Substitutions in an antibody Fv against heme-binding protein

The target is heme-binding protein from Eubacteriales: MNKLYMKATLTLEAAKVISSAAEAEAEKNGWAVAIAVTDDRGELIHFIRKDNTTNAAVGIAQKKAFHAANYRRNTIFHEKLLAEGSENIGVLSLPDCMPIEGGIPLIYKGNVIGAIGVSGVASNDDGRVAQKGSEAFEKLMAD

The starting Fv, with its heavy chain (HC) and light chain (LC) each numbered sequentially: VH: EVQLVESGGGLVQPGGSLRLSCAASGYISFNQTVHWVRQAPGKGLEWVGYNDAFFGIQNYNEKFKGRFTISSDKSKNTAYLQMNSLRAEDTAVYYCSRVGYNLTSAYWGQGTLVTVSS VL: DIQMTQSPSSLSASVGDRVTITCRASQAIKNDLAWYQQKPGKAPKLLIYSASSLQTGVPSRFSGSGSGTDFTLTISSLQPEDFATYYCQEWNLFRMTFGQGTKVEIK

The predicted pose of the binder on its target:
Amino acid sequence: MNKLYMKATLTLEAAKVISSAAEAEAEKNGWAVAIAVTDDRGELIHFIRKDNTTNAAVGIAQKKAFHAANYRRNTIFHEKLLAEGSENIGVLSLPDCMPIEGGIPLIYKGNVIGAIGVSGVASNDDGRVAQKGSEAFEKLMAD
Amino acid sequence: EVQLVESGGGLVQPGGSLRLSCAASGYISFNQTVHWVRQAPGKGLEWVGYNDAFFGIQNYNEKFKGRFTISSDKSKNTAYLQMNSLRAEDTAVYYCSRVGYNLTSAYWGQGTLVTVSS
Amino acid sequence: DIQMTQSPSSLSASVGDRVTITCRASQAIKNDLAWYQQKPGKAPKLLIYSASSLQTGVPSRFSGSGSGTDFTLTISSLQPEDFATYYCQEWNLFRMTFGQGTKVEIK
């Protein structure tokens, strides 16, 4: 009987690779965004605030990452769940739920290792920036 | 990496029943979203239904309501399609599909053939 | 229910041609549209999501455009491996509606 869990944790070096890839996508499109990369509990490891990013985006990016880490699902999932109908309105009562596209869990061998959250532009564009960070994570884990 | 493997297809008589399975590996178990899609020989893709066991949300193509039921076993990372009262028109390759990070059907199994014939 | 209508049903083109396939939704769906490629005997392969976003690993000659009700898949320079049937699909977490498909044949 194992009495303790062993958990891999995301290093700062890996978090920087992830956030840099997301930033590159934002740069390519001229988007001013905040980018949060967190551990599996949604606690911040690395943060980028691009110049001209709205003040609200700073907190929202972190909330999107926190949601993705702790609910272990993309924030867009809960956004689309709400859109399906009023029977799902209880999603708004979930603690620390941020049901707006832009948060993606970082998953390695079936385990959430961390998350990325992005805010500052239209939510689907936030999602594309976050997606590029997630893709960089997947490439990094494949080496 | 995500891998999906369908099984349980075969030959069945009209009026019979069959249960298809879709076993997933590499996909995170907390995402229990599954779609079933079928394709009759020489025909296009036809959506059968959707199940998410985590939220208890289901939706079926109205064409199949009452005959087909989608379920899942989270502990086995496996989804099921129960098909009852089968007809010749149900002959098709049945695919399971799960969503990727972009929430579209990025992961598909190889399909399993169901043939309904006397 | 939403209906997705593709045009044309089939087409023939030469290697190097620019190919355009259209998809019309019976009601507005914003950019909730995906494009799939399917080769004979194989499962569908996702090409484009959210109307215009290229799936990882898909060649850049594929592009998507449109919003609301009218959507387009473009292959900028057709290659021999692009012989396939293409489907548009209204994208939603909880349902799928496919177009009838467009068969692309290489001359």
């Amino acid at each position: 009987m194992n009495k303790l869990y062993m958990k891999a944790t995301l290093t700062l070096e890996a978090a920087k690779v992830i956030s840099s890839a997301a930033e590159a996508e934002a740069e390519k499109n001229g988007w001013a965004v905040a980018i949060a990369v967190t551990d599996d509990r949604g606690e911040l490891i690395h943060f980028i605030r691009k110049d001209n990013t709205t003040n609200a985006a700073v907190g929202i990016a972190q909330k999107k990452a926190f949601h993705a880490a702790n609910y272990r699902r993309n924030t867009i999932f809960h956004e689309k769940l709400l859109a399906e109908g009023s029977e799902n309105i209880g999603v708004l009562s979930l603690p620390d739920c941020m049901p707006i596209e832009g948060g993606i869990p970082l998953i390695y061998k079936g385990n959430v290792i961390g998350a990325i959250g992005v805010s500052g532009v239209a939510s689907n564009d936030d999602g594309r920036v976050a997606q590029k960070g997630s893709e960089a994570f997947e490439k990094l884990m494949a080496d | 990496e995500v891998q999906l493997v369908e099984s349980g297809g075969g030959l069945v008589q009209p009026g019979g029943s069959l249960r298809l399975s879709c076993a997933a590996s590499g996909y995170i178990s907390f995402n229990q979203t599954v779609h079933w899609v079928r394709q009759a020989p020489g025909k296009g893709l036809e959506w059968v239904g959707y199940n998410d066991a985590f939220f208890g949300i289901q939706n079926y193509n109205e064409k199949f309501k009452g005959r087909f039921t989608i379920s899942s076993d989270k502990s086995k990372n496996t989804a099921y399609l129960q098909m009852n009262s089968l007809r010749a028109e149900d002959t098709a390759v049945y695919y399971c599909s799960r969503v990727g990070y972009n929430l579209t059907s990025a992961y598909w199994g190889q399909g399993t053939l169901v043939t309904v014939s006397s | 229910d939403i209906q997705m209508t593709q045009s044309p049903s089939s087409l023939s083109a030469s290697v190097g041609d620019r190919v355009t396939i259209t998809c019309r939704a019976s009601q507005a769906i914003k950019n909730d549209l995906a494009w799939y490629q399917q080769k004979p005997g194989k499962a569908p392969k996702l090409l484009i999501y959210s109307a215009s976003s290229l799936q990882t690993g898909v060649p850049s000659r594929f592009s998507g455009s449109g919003s609301g009700t009218d959507f387009t898949l473009t292959i900028s320079s057709l290659q021999p491996e692009d012989f396939a049937t293409y489907y548009c699909q209204e994208w939603n977490l909880f349902r799928m509606t496919f177009g009838q498909g467009t068969k692309v044949e290489i001359k």

All structures and effects on binding here are computational predictions, not measurements.

The first round tries HC F30S/Y101N. HC F30 rests against target I107, and HC Y101 makes a backbone hydrogen bond to target N74. With these substitutions, the target is predicted to find the Fv an essentially unchanged partner, so the starting design remains the baseline. The serine still reaches I107, and the asparagine hydrogen-bonds to target S134 and E138. The polar gains may simply offset the loss of aromatic surface.

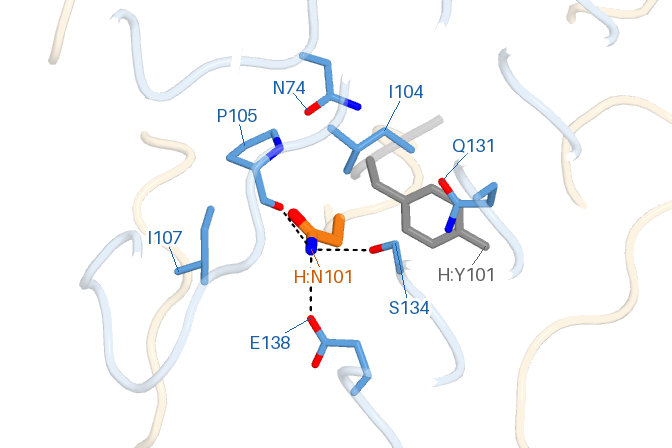
HC Y101N, with the old side chain gray, the new one orange, and target residues including N74, S134 and E138 blue. Here and below, any dashes link polar atoms that lie close in one sampled model; a bond that most other predictions lack is treated as absent in the text.

Round two tries LC W91Y/F94L. The tryptophan lies against target K80, and the phenylalanine against target F77, L81 and E84. Predicted affinity improves, and this becomes the baseline. LC Y91 only grazes K80, while LC L94 keeps the phenylalanine's partners, adds K80 and makes a backbone hydrogen bond to E84. HC Y50 also bonds to E84, although LC L93 leaves F77 and K80. Together, the smaller side chains may let the loops settle better around this target helix.

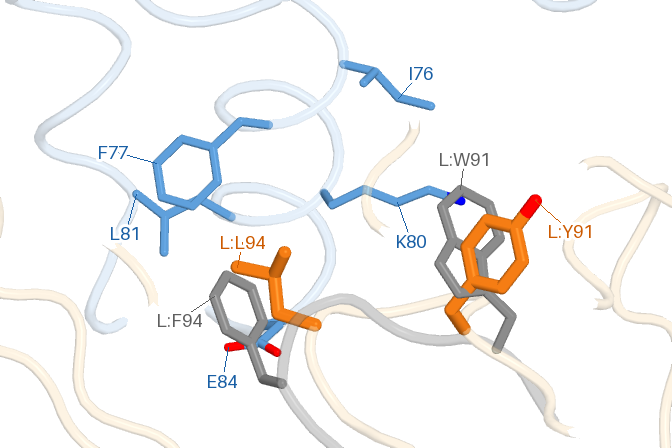
LC W91Y/F94L beside target F77, K80, L81 and E84.

Round three tries LC L93N/L94Y. LC L93 touches target A83 and E84, next to LC L94 on target F77, K80, L81 and E84. The computed outcome is a large loss of binding, and the baseline stands. No reliable pose emerges, so the new contacts are unknown. Tyrosine may fit poorly where phenylalanine and leucine are accepted, or asparagine may give up useful nonpolar contact.

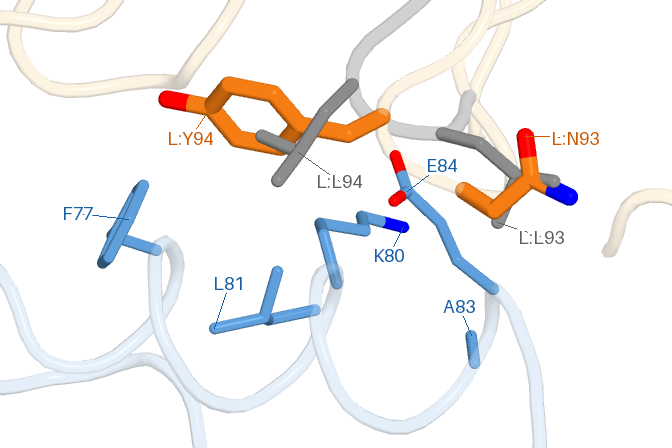
LC L93N/L94Y with target F77, L81, A83 and E84.

Round four tries HC F55Q/L103R. HC F55 covers target F77, H78, L81 and L94, while HC L103 meets target I76, F77 and K80. With both in place, the target is predicted to be engaged worse than by the baseline, which stays. Glutamine hydrogen-bonds to H78, but arginine brings its positive charge close to K80. LC S50 and S52 also lose their bonds to target R128. Repulsion and lost hydrophobic packing are both plausible causes.

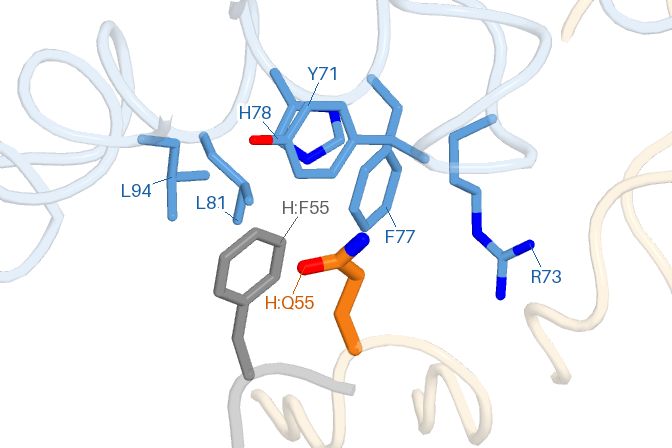
HC F55Q near target F77, H78, L81 and L94.

Round five tries LC Y49F/S53T/L94Y. The framework residue LC Y49 touches target Q131 and hydrogen-bonds to target E135, LC S53 grazes target R128, and LC L94 sits against the helix bearing target F77. This variant's engagement likely fades sharply, and it is dropped. The Fv cannot be placed with confidence. L94Y is shared with round three, making it a suspect, but Y49F also removes a hydrogen-bonding hydroxyl.

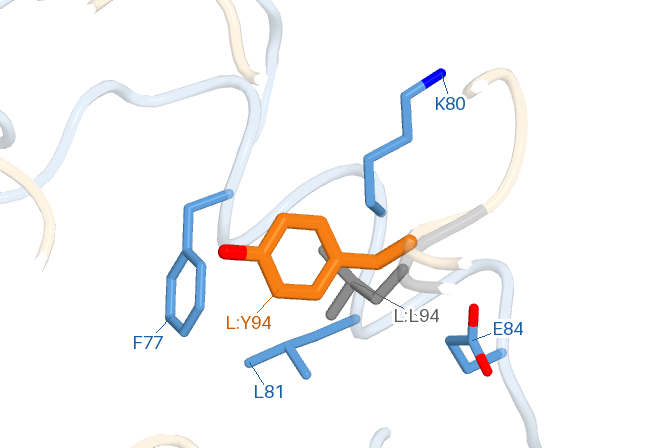
LC L94Y with target F77, K80, L81 and E84.

Round six tries LC N92W/L94S, replacing an asparagine with a backbone hydrogen bond to target K80 and the same helix-facing leucine. The target is expected to find this Fv a looser partner, so the baseline holds. Again the pose is uncertain. Serine may be too small and polar to replace leucine, and tryptophan may crowd the loop.

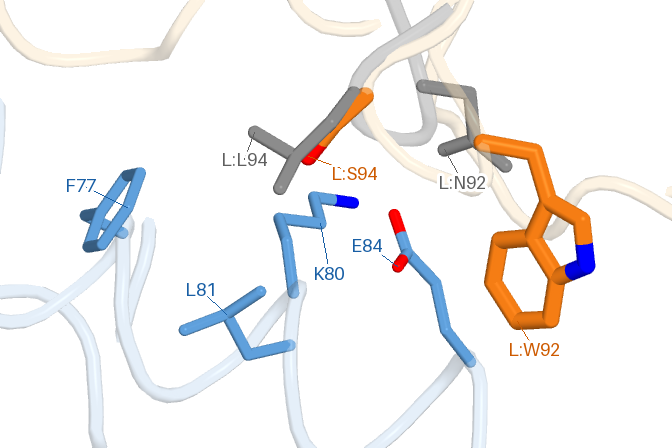
LC N92W/L94S with target F77, K80, L81 and E84.

Round seven tries LC Y49G/S53F, changing the tyrosine on target Q131 and E135 and the serine near target R128. Predicted affinity shows no real departure from the baseline, which is kept. Glycine makes no lasting contact, and LC S50 loses its backbone bond to R128, but phenylalanine spreads across target R128, Q131 and K132. The new ring may compensate for the one removed.

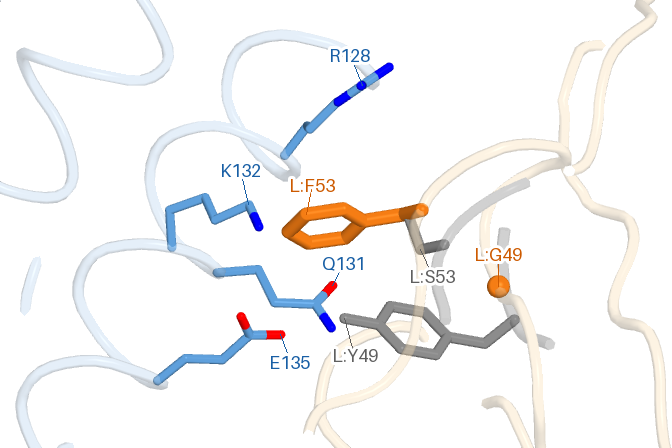
LC Y49G/S53F beside target R128, Q131, K132 and E135.

Round eight combines HC F30L/Y50D with LC S53T. HC F30 brushes target R72 and R73, HC Y50 hydrogen-bonds to target E84, and LC S53 grazes target R128. The modelled outcome is a loss of binding, and none is retained. Neither new HC residue holds a contact, and the threonine remains marginal. The pose shifts, taking HC D52 and F55 off target F77. Aspartate is shorter than tyrosine and shares the charge of E84, so Y50D is a plausible, unproven cause.

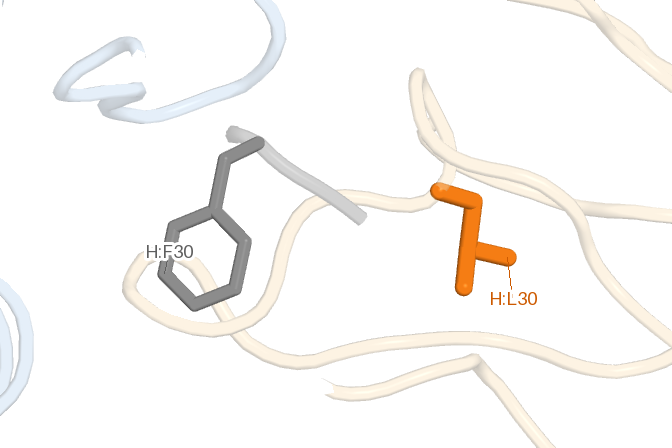
HC F30L, with the old binder laid onto the new pose and no target residue near enough to draw.

Round nine combines HC Y101R with LC S50P/N92D. The old residues make backbone hydrogen bonds to target N74, R128 and K80, respectively, and the tyrosine also touches target I104. With these in place, predicted engagement is far worse, and the baseline stays. There is no trustworthy pose to explain why. Proline could distort its loop, or the new charges could be poorly accommodated.

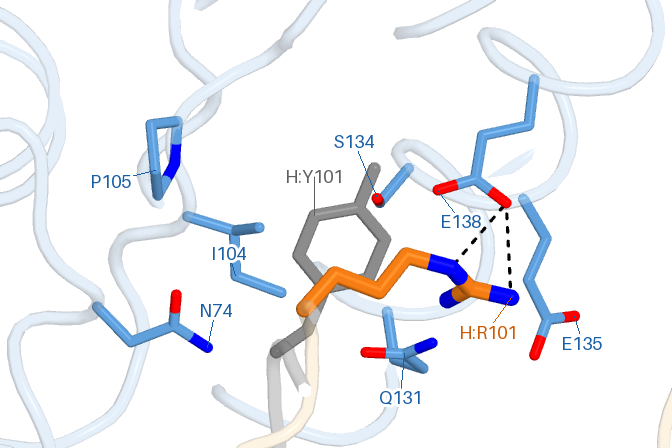
HC Y101R with target N74, I104, S134 and E138.

Round ten tries HC S29E/I57V. The serine just reaches target I107, and the isoleucine leans on target L81. Engagement likely remains steady, and the baseline is unchanged. Valine keeps the L81 contact and glutamate forms a salt bridge with target R72, while LC S50 and S52 lose their bonds to target R128. A peripheral salt bridge may add little, since water competes for both charges.

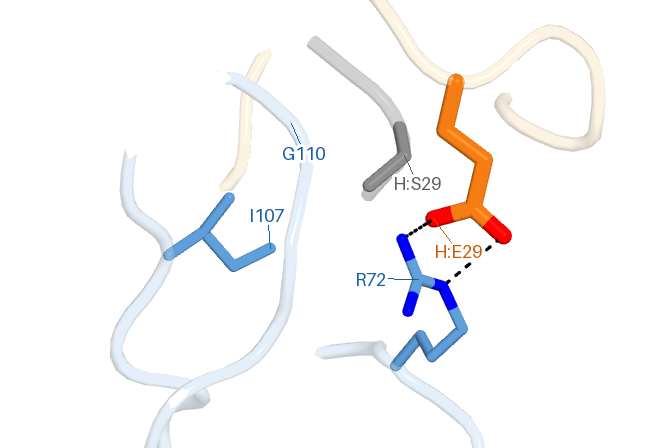
HC S29E near target R72, I107 and G110.

Round eleven combines HC S29T with LC D32Y. The serine skims target I107, and the aspartate forms a salt bridge with target K80. The target is predicted to find this Fv a much tighter partner, and it becomes the baseline. Threonine has no stable contact, whereas tyrosine lies against target I76, K80 and N124 and hydrogen-bonds to target E101. LC K30 and N31 also pick up N124, though HC F55 and L103 lose some packing. The tyrosine's broad ring and hydroxyl offer a plausible explanation, but neither substitution is tested alone.

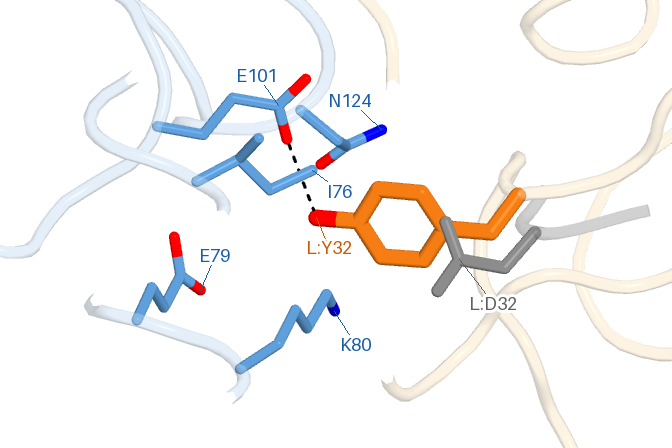
LC D32Y among target I76, K80, E101 and N124.

Round twelve tries HC D52S/I57E. HC D52 forms a salt bridge with target R73 and touches target F77, while HC I57 rests on target L81. Predicted affinity declines, so the pair is discarded. Serine makes no lasting contact, and glutamate takes over R73 and F77 in a shifted pose. HC T33 loses its hydrogen bond to R73, as does HC Y50 to target E84. Relocating the acid apparently preserves the salt bridge at the expense of neighboring contacts.

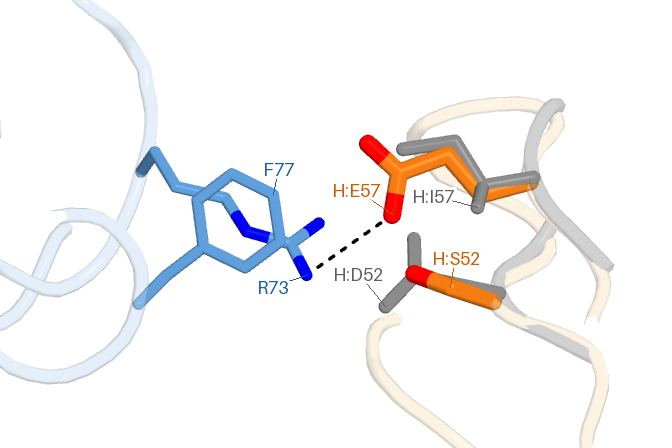
HC D52S/I57E near target R73 and F77, with the old binder laid onto the new pose.

Round thirteen tries HC F54L/F55Y/Y101N. HC F54 grazes target R73, HC F55 touches target R73, F77 and H78, and HC Y101 contacts target N74 and I104. With these in place, the target is engaged better in the prediction, giving a new baseline. Leucine only brushes target Y71. HC Y55 keeps a ring on F77 and H78 while hydrogen-bonding to H78, and HC N101 retains its predecessor's contacts and adds a bond to target S134. Adding hydrogen bonds while preserving most packing may explain the gain, although Y101N brought no predicted benefit alongside F30S in round one.

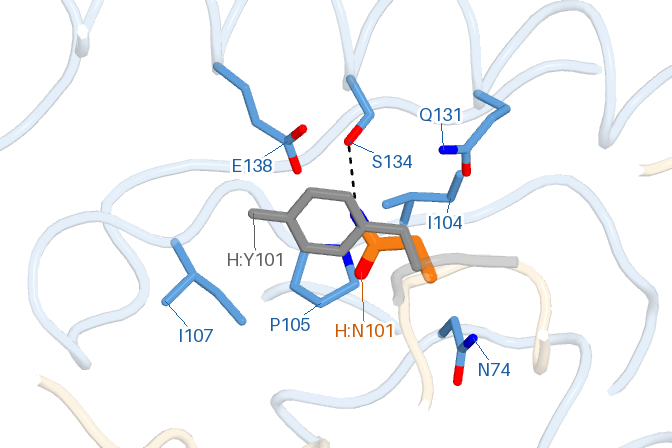
HC Y101N beside target N74, I104 and S134.

Round fourteen combines HC F30S with LC R95K. The phenylalanine lightly touches target R72 and R73, and the arginine just reaches target E84. The computed outcome is no real change in binding, and the baseline is kept. Serine grazes R73 and lysine grazes E84, suggesting that both positions contribute little here.

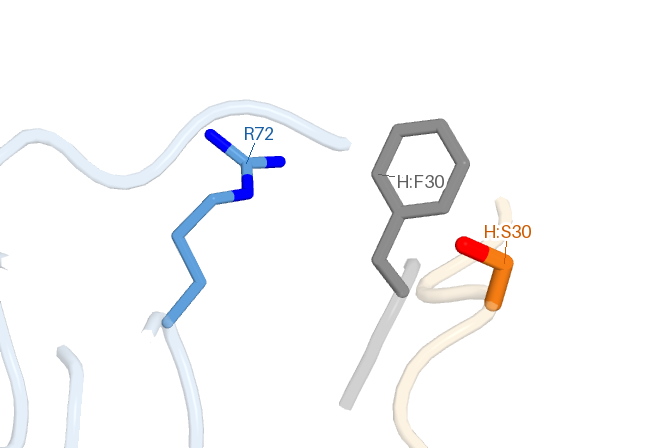
HC F30S near target R72.

Round fifteen tries HC D52E/L103Y. The aspartate pairs with target R73 and touches target F77, and the leucine sits on target I76. Engagement likely fades, so neither substitution is kept. Glutamate preserves the aspartate's contacts, tyrosine reaches I76 and F77, and HC N101 gains a bond to target E138. These contacts do not explain the decline.

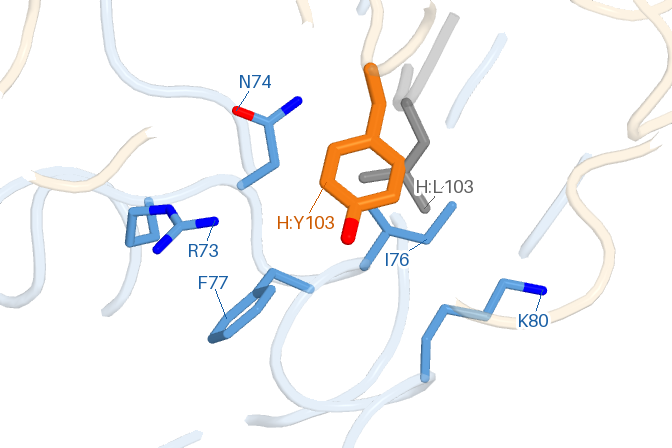
HC L103Y beside target I76, F77 and K80.

The best design comes from round thirteen and carries HC S29T/F54L/F55Y/Y101N and LC D32Y/W91Y/F94L. Its interface is confidently modelled, and its predicted binding is far better than that of the starting Fv: VH: EVQLVESGGGLVQPGGSLRLSCAASGYITFNQTVHWVRQAPGKGLEWVGYNDALYGIQNYNEKFKGRFTISSDKSKNTAYLQMNSLRAEDTAVYYCSRVGNNLTSAYWGQGTLVTVSS VL: DIQMTQSPSSLSASVGDRVTITCRASQAIKNYLAWYQQKPGKAPKLLIYSASSLQTGVPSRFSGSGSGTDFTLTISSLQPEDFATYYCQEYNLLRMTFGQGTKVEIK

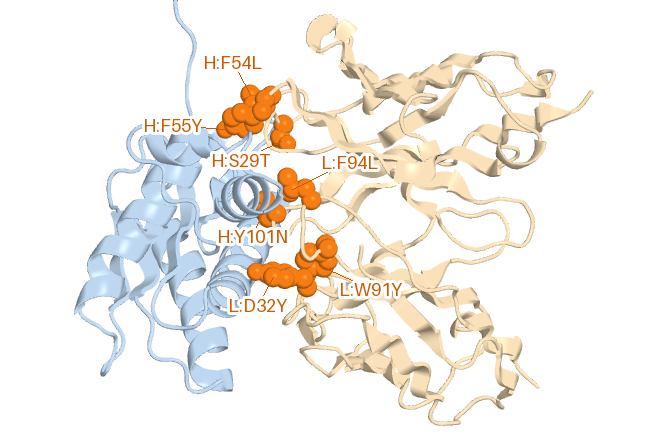
The final complex, with the target pale blue, the binder pale orange and side chains that differ from the start as orange spheres.

The predictions favor a binder that covers the target helix from I76 to E84 with nonpolar side chains: leucines at LC 93, LC 94 and HC 103, and isoleucine or valine at HC 57. They also favor tyrosines that both pack and hydrogen-bond, at LC 32 toward target I76, E101 and N124, and at HC 55 toward target F77 and H78. Polar support comes from HC D52 at target R73, HC Y50 at target E84 and HC N101 at target N74 and S134. HC 29, HC 30 and LC 95 appear tolerant of change.

Because substitutions are tested in groups, the warnings are inferences. The predictions argue against tyrosine or serine at LC 94, a positive charge beside target K80, an acid facing target E84, larger side chains at HC 103, and moving or lengthening the acid at HC 52.